Researcher: The target is a phage tail assembly chaperone-like domain-containing protein from Xanthomonadaceae.

Target sequence: MYAITDSGYRAVTAEMPLAVGESRVAEIPGALLTKIKGDQMRAERSQRLRSSDWTQMADAPLSVAAKTAWAVYRQALRDLPTLPAFPEVPWPTPPSLDGAAGTAGSGDSVQLP

Starting minibinder: QSLEEIAELLEKFMEADEDDEDPMIFYMMKLNKALEKYGASYKYSSKKEIKEGKELMKNFINELIKKENQ

Modeller: All structures and changes in binding discussed here are computed predictions, not experimental observations.

Researcher: What does Y42L do to the starting design, our first reference?

Modeller: The modelled interface deteriorates. Tyr42, on the binder's strand, lies against the target's Gly8 and Tyr9, and its backbone hydrogen-bonds to the target's Gln40. The leucine mutant has no reliable placement, so I can only infer that the broad ring fits here better than a branched aliphatic group.

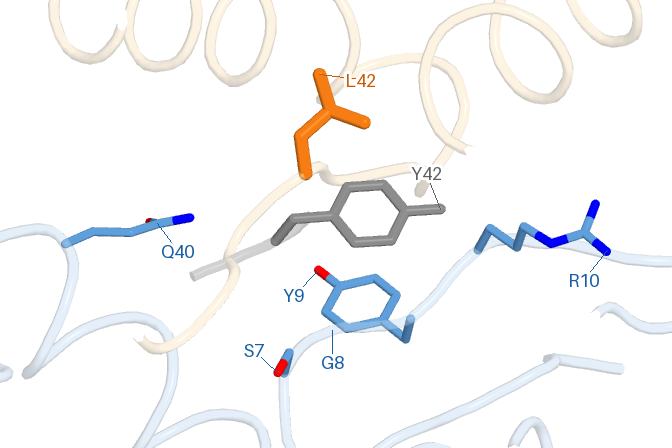
Y42L near the target's Gly8, Tyr9 and Gln40, with the old side chain gray, the new one orange and target residues blue. Dashes in these pictures mark polar contacts in a single prediction; the discussion ignores those that don't recur across predictions.

Researcher: And A40I, on the same strand?

Modeller: It makes the modelled interface deteriorate sharply. The binder's Ala40 rests its methyl group against the target's Arg10. With isoleucine, the binder cannot be positioned with confidence, perhaps because there is too little room for the extra bulk.

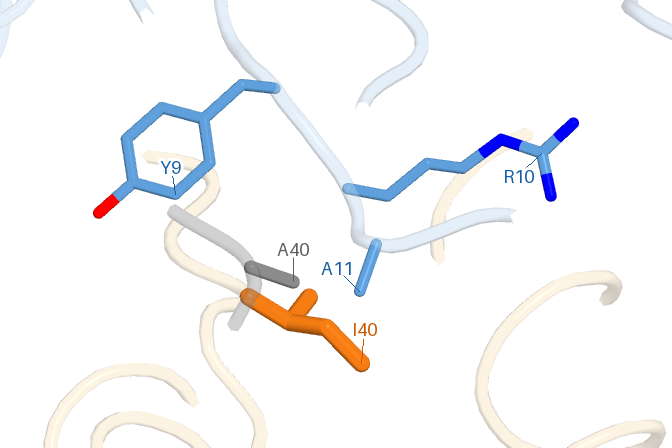
A40I beside the target's Tyr9, Arg10 and Ala11.

Researcher: What about A40R?

Modeller: Again the modelled interface deteriorates greatly, and no dependable pose emerges. Arginine would bring a long, positively charged side chain to where alanine touches the target's Arg10. Repulsion may contribute, but size is the feature it shares with isoleucine.

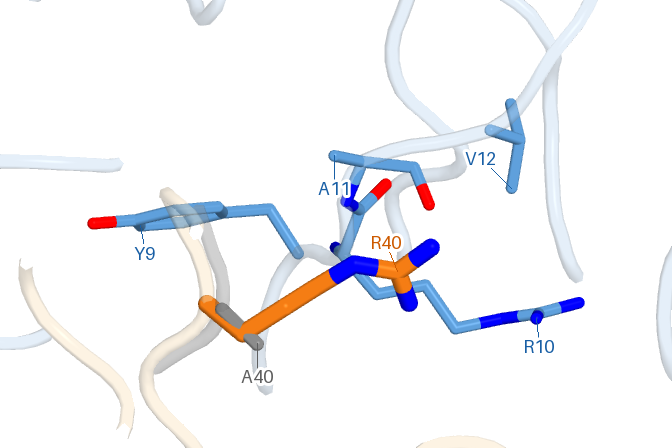
A40R with the target's residues Tyr9 through Val12.

Researcher: How does the charge reversal K43E fare?

Modeller: The modelled interface deteriorates. Lys43, in the loop after the binder's strand, makes a backbone hydrogen bond with the target's Ser7 and a salt bridge with its Asp39, while touching its Lys35 and Ile36. Glutamate would remove the like-charge pairing with Lys35 but create one with Asp39. That may be a poor trade, though the mutant's pose is too uncertain to tell.

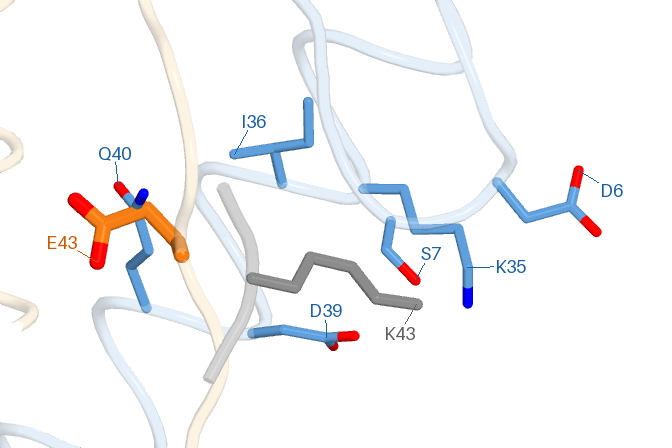
K43E among the target's Ser7, Lys35, Ile36 and Asp39.

Researcher: What happens with S41A+K43T?

Modeller: The modelled interface improves greatly, and this mutant becomes the reference. On the binder's strand, Ala41 keeps serine's backbone pairing with the target's Tyr9, gives up a hydrogen bond to Gln40 and gains nonpolar contact with Ile36. Thr43 loses the salt bridge to the target's Asp39, but also the charge conflict with Lys35, and adds a side-chain hydrogen bond to the backbone of Ser7. Nearby, the binder's Tyr44 gains contact and a backbone hydrogen bond with Asp39. Since the substitutions come together, neither can take the credit alone.

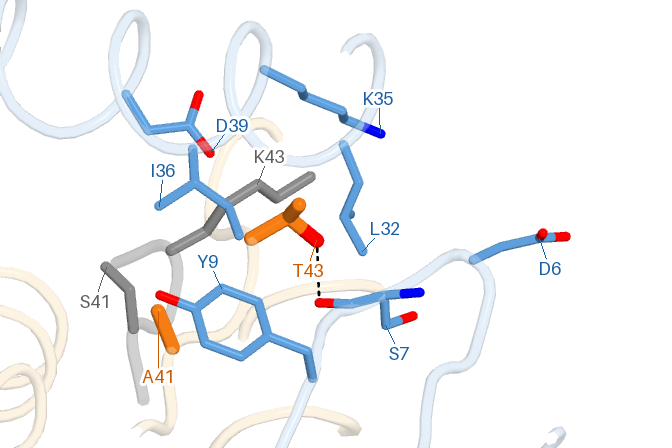
S41A+K43T with the target's Ser7, Tyr9, Lys35, Ile36 and Asp39.

Researcher: What does Y38M do, in the binder's second helix?

Modeller: Here the modelled interface deteriorates. Tyr38 only grazes the target's Ala11, and methionine makes no consistent contact. Further along the binder, Thr43 loses its side-chain hydrogen bond to the target's Ser7, and Tyr44 loses contacts with Asp39 and Gln40. The ring may therefore help indirectly, by supporting the binder's own structure.

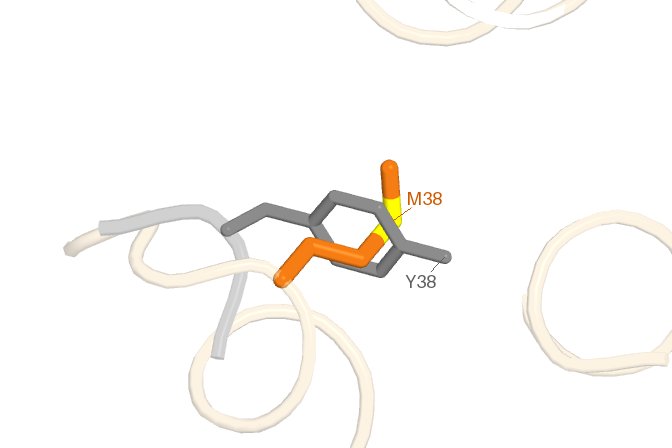
Y38M, with no target residue near enough to be drawn.

Researcher: And T43N?

Modeller: The modelled interface deteriorates severely, and the binder shifts. Thr43 hydrogen-bonds to the target's Ser7, whereas Asn43 pairs its backbone with Tyr9 and makes side-chain hydrogen bonds to Tyr9 and Gln40. The binder's Ala41 also leaves the target's Ile36. This looks like a slip in strand register, for which the new bonds apparently do not compensate.

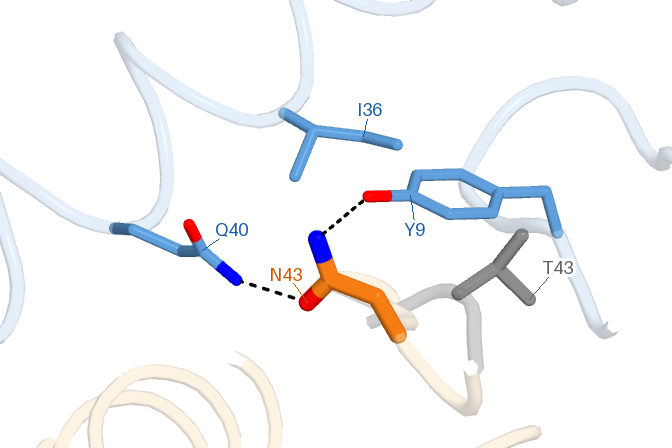
T43N near the target's Tyr9, Ile36 and Gln40.

Researcher: What comes of Y42R?

Modeller: This substitution makes the modelled interface deteriorate markedly. Arg42 still touches the target's Gly8 and adds a hydrogen bond to Thr5, but the pose moves. The binder's Thr43 no longer packs against the target's Ser7, and Tyr44 loses contacts with Asp39. Taken with leucine, this suggests that a flat ring suits the surface over glycine, which has no side chain.

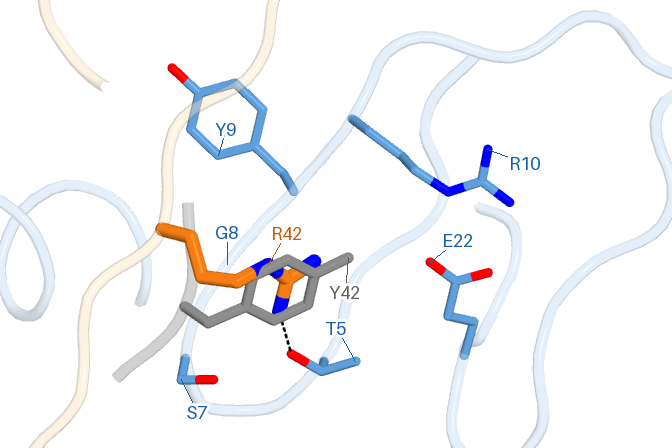
Y42R with the target's Thr5, Ser7, Gly8 and Tyr9.

Researcher: How about T43I?

Modeller: The modelled interface deteriorates heavily, leaving no trustworthy pose. Isoleucine branches as threonine does, but it is larger and lacks the hydroxyl that bonds to the backbone of the target's Ser7. A purely nonpolar group probably sits badly beside the target's Lys35 and Asp39.

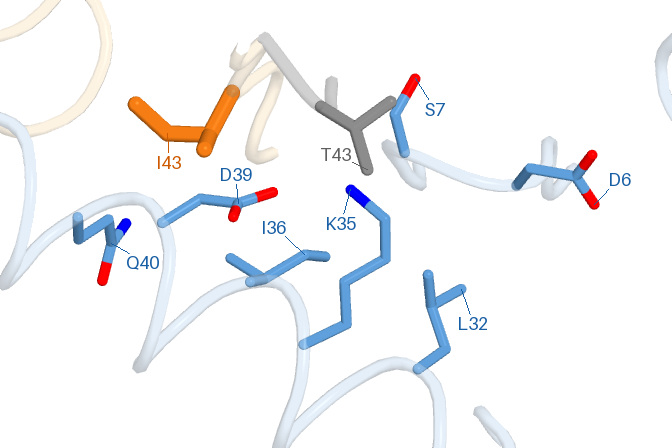
T43I among the target's Ser7, Lys35, Ile36 and Asp39.

Researcher: And the pair T43N+E52I?

Modeller: Against the reference, the modelled interface deteriorates greatly. Thr43 and Glu52, the latter in the binder's third helix, hydrogen-bond to the target's Ser7, and isoleucine's side chain cannot do that. The mutant has no convincing placement. Since T43N alone is already very damaging, the effect of E52I remains unknown.

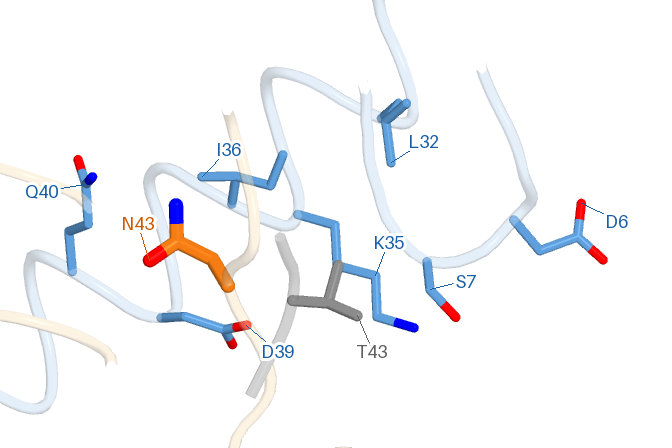
The T43N substitution of this pair, near the target's Ser7, Lys35 and Asp39.

Researcher: What does M29L give?

Modeller: The modelled interface deteriorates. From the binder's second helix, Met29 reaches Ala43 on the target's helix, while leucine touches Gln40 and Glu44 instead. Methionine's flexible, unbranched chain may be better at reaching that small nonpolar spot.

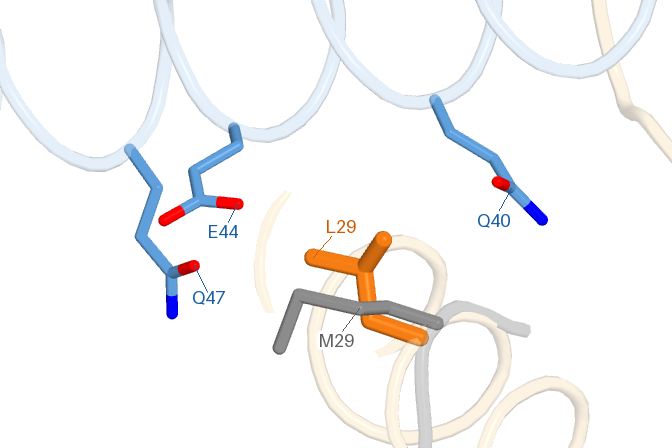
M29L facing the target's Gln40, Glu44 and Gln47.

Researcher: What about T43Y+S45T, both in the binder's loop?

Modeller: The modelled interface deteriorates sharply, and the binder adopts a different pose. Tyr43 pairs with the target's Tyr9 instead of Ser7. Where Ser45 hydrogen-bonds to the target's Asp39, Thr45 also takes over the pairing with Ser7 and reaches Lys35 and Ile36. The strand seems to slide by two residues, putting a threonine back beside Ser7, though I cannot say which substitution drives this.

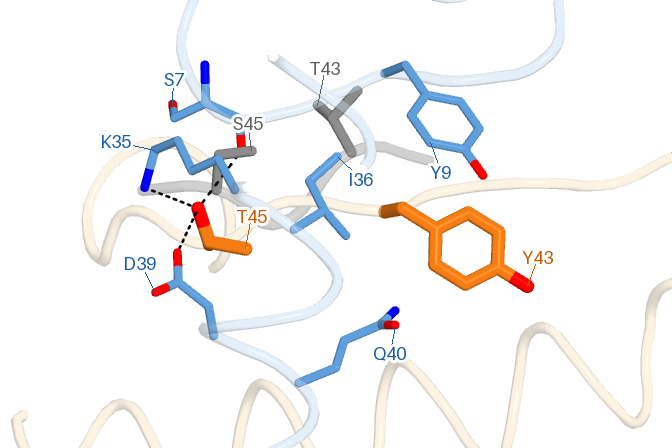
T43Y+S45T with the target's Ser7, Tyr9, Lys35 and Asp39.

Researcher: And T43E+Y44R?

Modeller: With these, the modelled interface deteriorates drastically, and the pose is unresolved. Glutamate would replace the hydroxyl that bonds to the target's Ser7 with a negative charge near Asp39. Arginine would remove the binder's Tyr44 ring from the target's Asp39, Gln40 and Ala43. Either could be costly, and this mutant does not separate them.

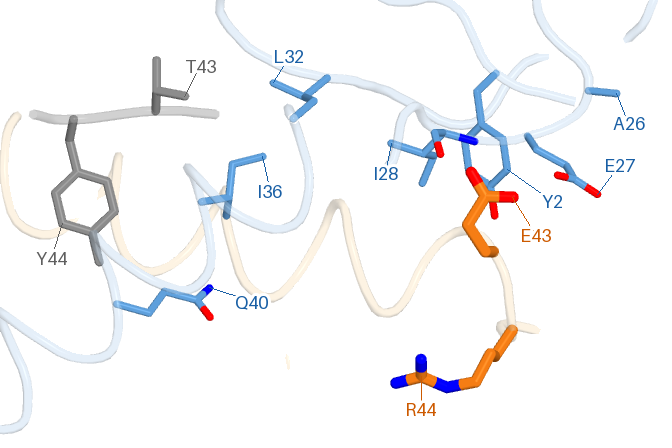
T43E+Y44R with target residues including Leu32, Ile36 and Gln40.

Researcher: How does A41V fare?

Modeller: The modelled interface deteriorates greatly. Like alanine, valine pairs with the backbone of the target's Tyr9 and touches Tyr9 and Ile36. Elsewhere, the binder's Tyr44 loses a hydrogen bond to the target's Gln40, and Thr43 gains contact with Asp39. These small changes do not explain so large an effect, though crowding by valine is plausible.

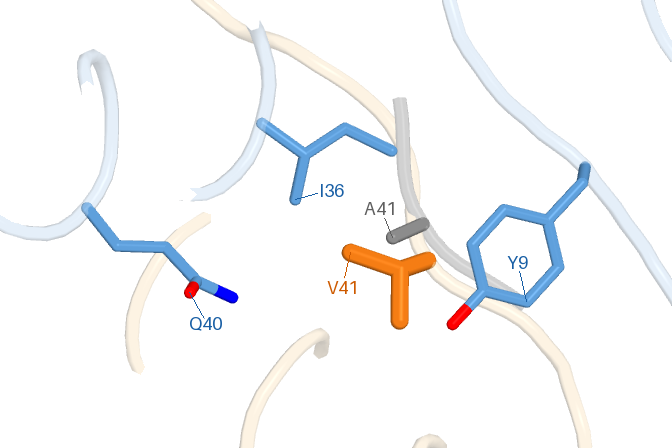
A41V beside the target's Tyr9, Ile36 and Gln40.

Researcher: What about E49W, in the binder's third helix?

Modeller: It causes the modelled interface to deteriorate severely. Glu49 forms a salt bridge with the target's Lys35, despite lying near its Asp39. Tryptophan exchanges that for contact with Ser7, while the binder's Thr43 and Tyr44 lose hydrogen bonds to the target's Ser7, Asp39 and Gln40. The bulky ring probably disturbs the neighbouring loop.

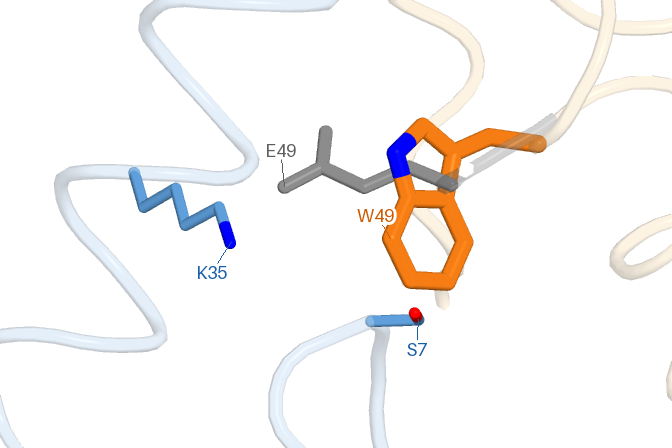
E49W near the target's Ser7 and Lys35.

Researcher: And T43R?

Modeller: The modelled interface improves, making this mutant the reference, with Ala41 retained. Arg43 keeps the backbone pairing with the target's Ser7 and forms a salt bridge with Asp39. That appears to outweigh its closeness to the target's Lys35, the loss of threonine's side-chain hydrogen bond and the loss of the binder's Glu49 salt bridge. The original lysine also reaches Asp39, but with serine at binder position 41, so the two basic residues are not directly compared.

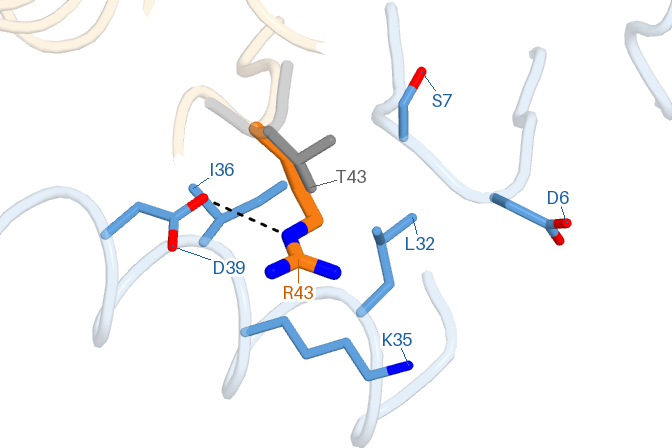
T43R among the target's Ser7, Lys35, Ile36 and Asp39.

Researcher: What does Y44F do?

Modeller: The modelled interface improves, and this becomes the reference. Phe44 keeps tyrosine's contacts with the target's Asp39, Gln40 and Ala43, and its own backbone still bonds to Asp39. The hydroxyl's bonds to the target's backbone disappear, but the binder's Arg43 gains packing against Asp39, and the Met29 backbone bonds to Gln40. Without a hydroxyl to accommodate, the ring may let its neighbours settle better.

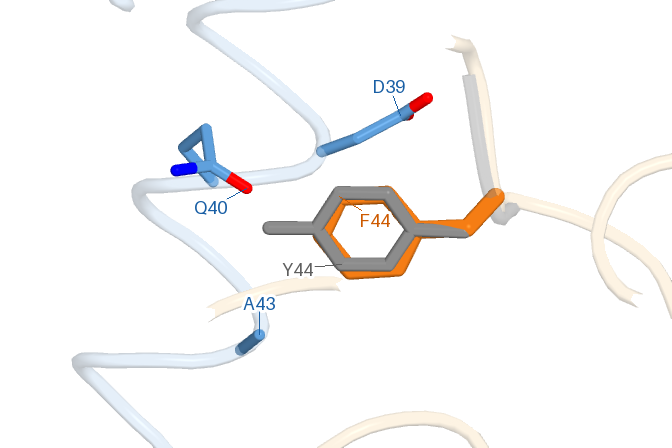
Y44F against the target's Asp39, Gln40 and Ala43.

Researcher: How about A40G?

Modeller: The modelled interface deteriorates sharply, with no credible pose. Glycine removes the methyl group that touches the target's Arg10 and makes the binder's strand more flexible. Since isoleucine and arginine also fare badly, this position seems to need a side chain, but a very small one.

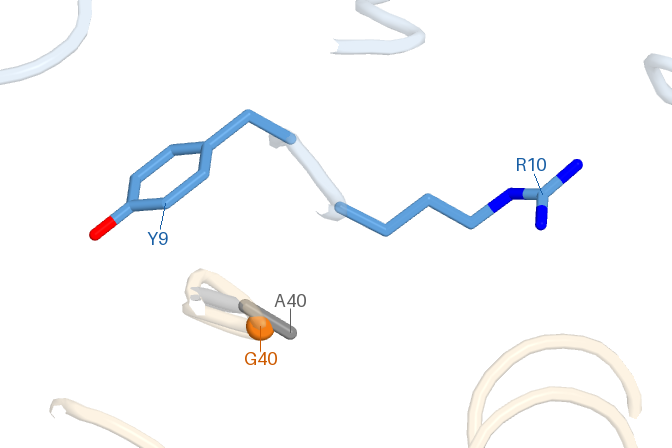
A40G beside the target's Tyr9 and Arg10.

Researcher: And F44L+F60I?

Modeller: The modelled interface deteriorates greatly, and the binder's placement is uncertain. Phe44 covers the target's helix from Asp39 to Ala43, while Phe60, in the binder's third helix, lies against the target's Arg10. Smaller aliphatic groups may cover these surfaces poorly, but the loss cannot be assigned to either substitution.

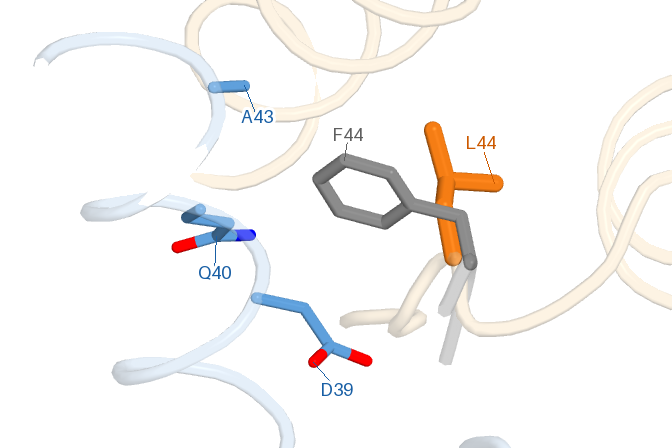
The F44L substitution of this pair, with the target's Asp39, Gln40 and Ala43.

Researcher: Which design is best overall?

Modeller: The one carrying S41A+K43R+Y44F relative to the start. Its modelled interface improves greatly on the original, and its pose is predicted with confidence.

Final sequence: QSLEEIAELLEKFMEADEDDEDPMIFYMMKLNKALEKYGAAYRFSSKKEIKEGKELMKNFINELIKKENQ

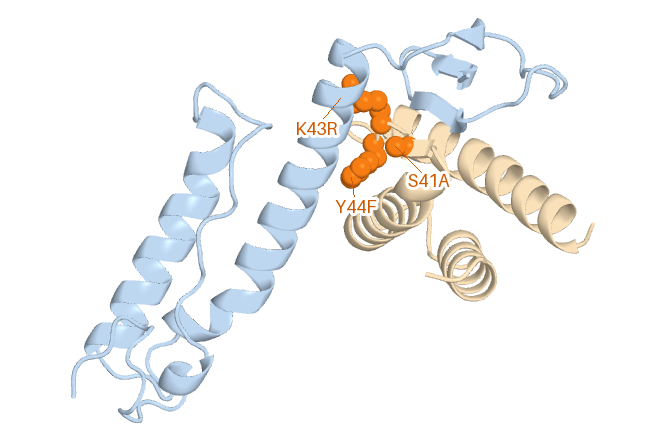
The whole final complex, with the target pale blue, the binder pale orange and the side chains that differ from the start as orange spheres.

Researcher: So what does this target want from a binder?

Modeller: The predictions favor a short strand held in register, with the backbones of binder residues 39, 41 and 43 paired to the target's Ala11, Tyr9 and Ser7. Along it they prefer alanine at 40 against the target's Arg10, alanine at 41 against Tyr9 and Ile36, and tyrosine at 42 over Gly8. In the binder's loop, they favor arginine at 43, reaching the target's Asp39, with threonine next best, and phenylalanine at 44 against the target's helix. The binder's Met29 adds contact with the target's Ala43, and its Phe60 with Arg10, although Phe60 is never changed alone.

The predictions argue against enlarging either alanine, putting glycine at binder position 40, or placing glutamate, asparagine or isoleucine at 43. They also discourage tryptophan at 49, leucine at 29 and the tested replacements for Tyr38 and Tyr42. New hydrogen bonds appear to be of little use here when they come with a displaced strand.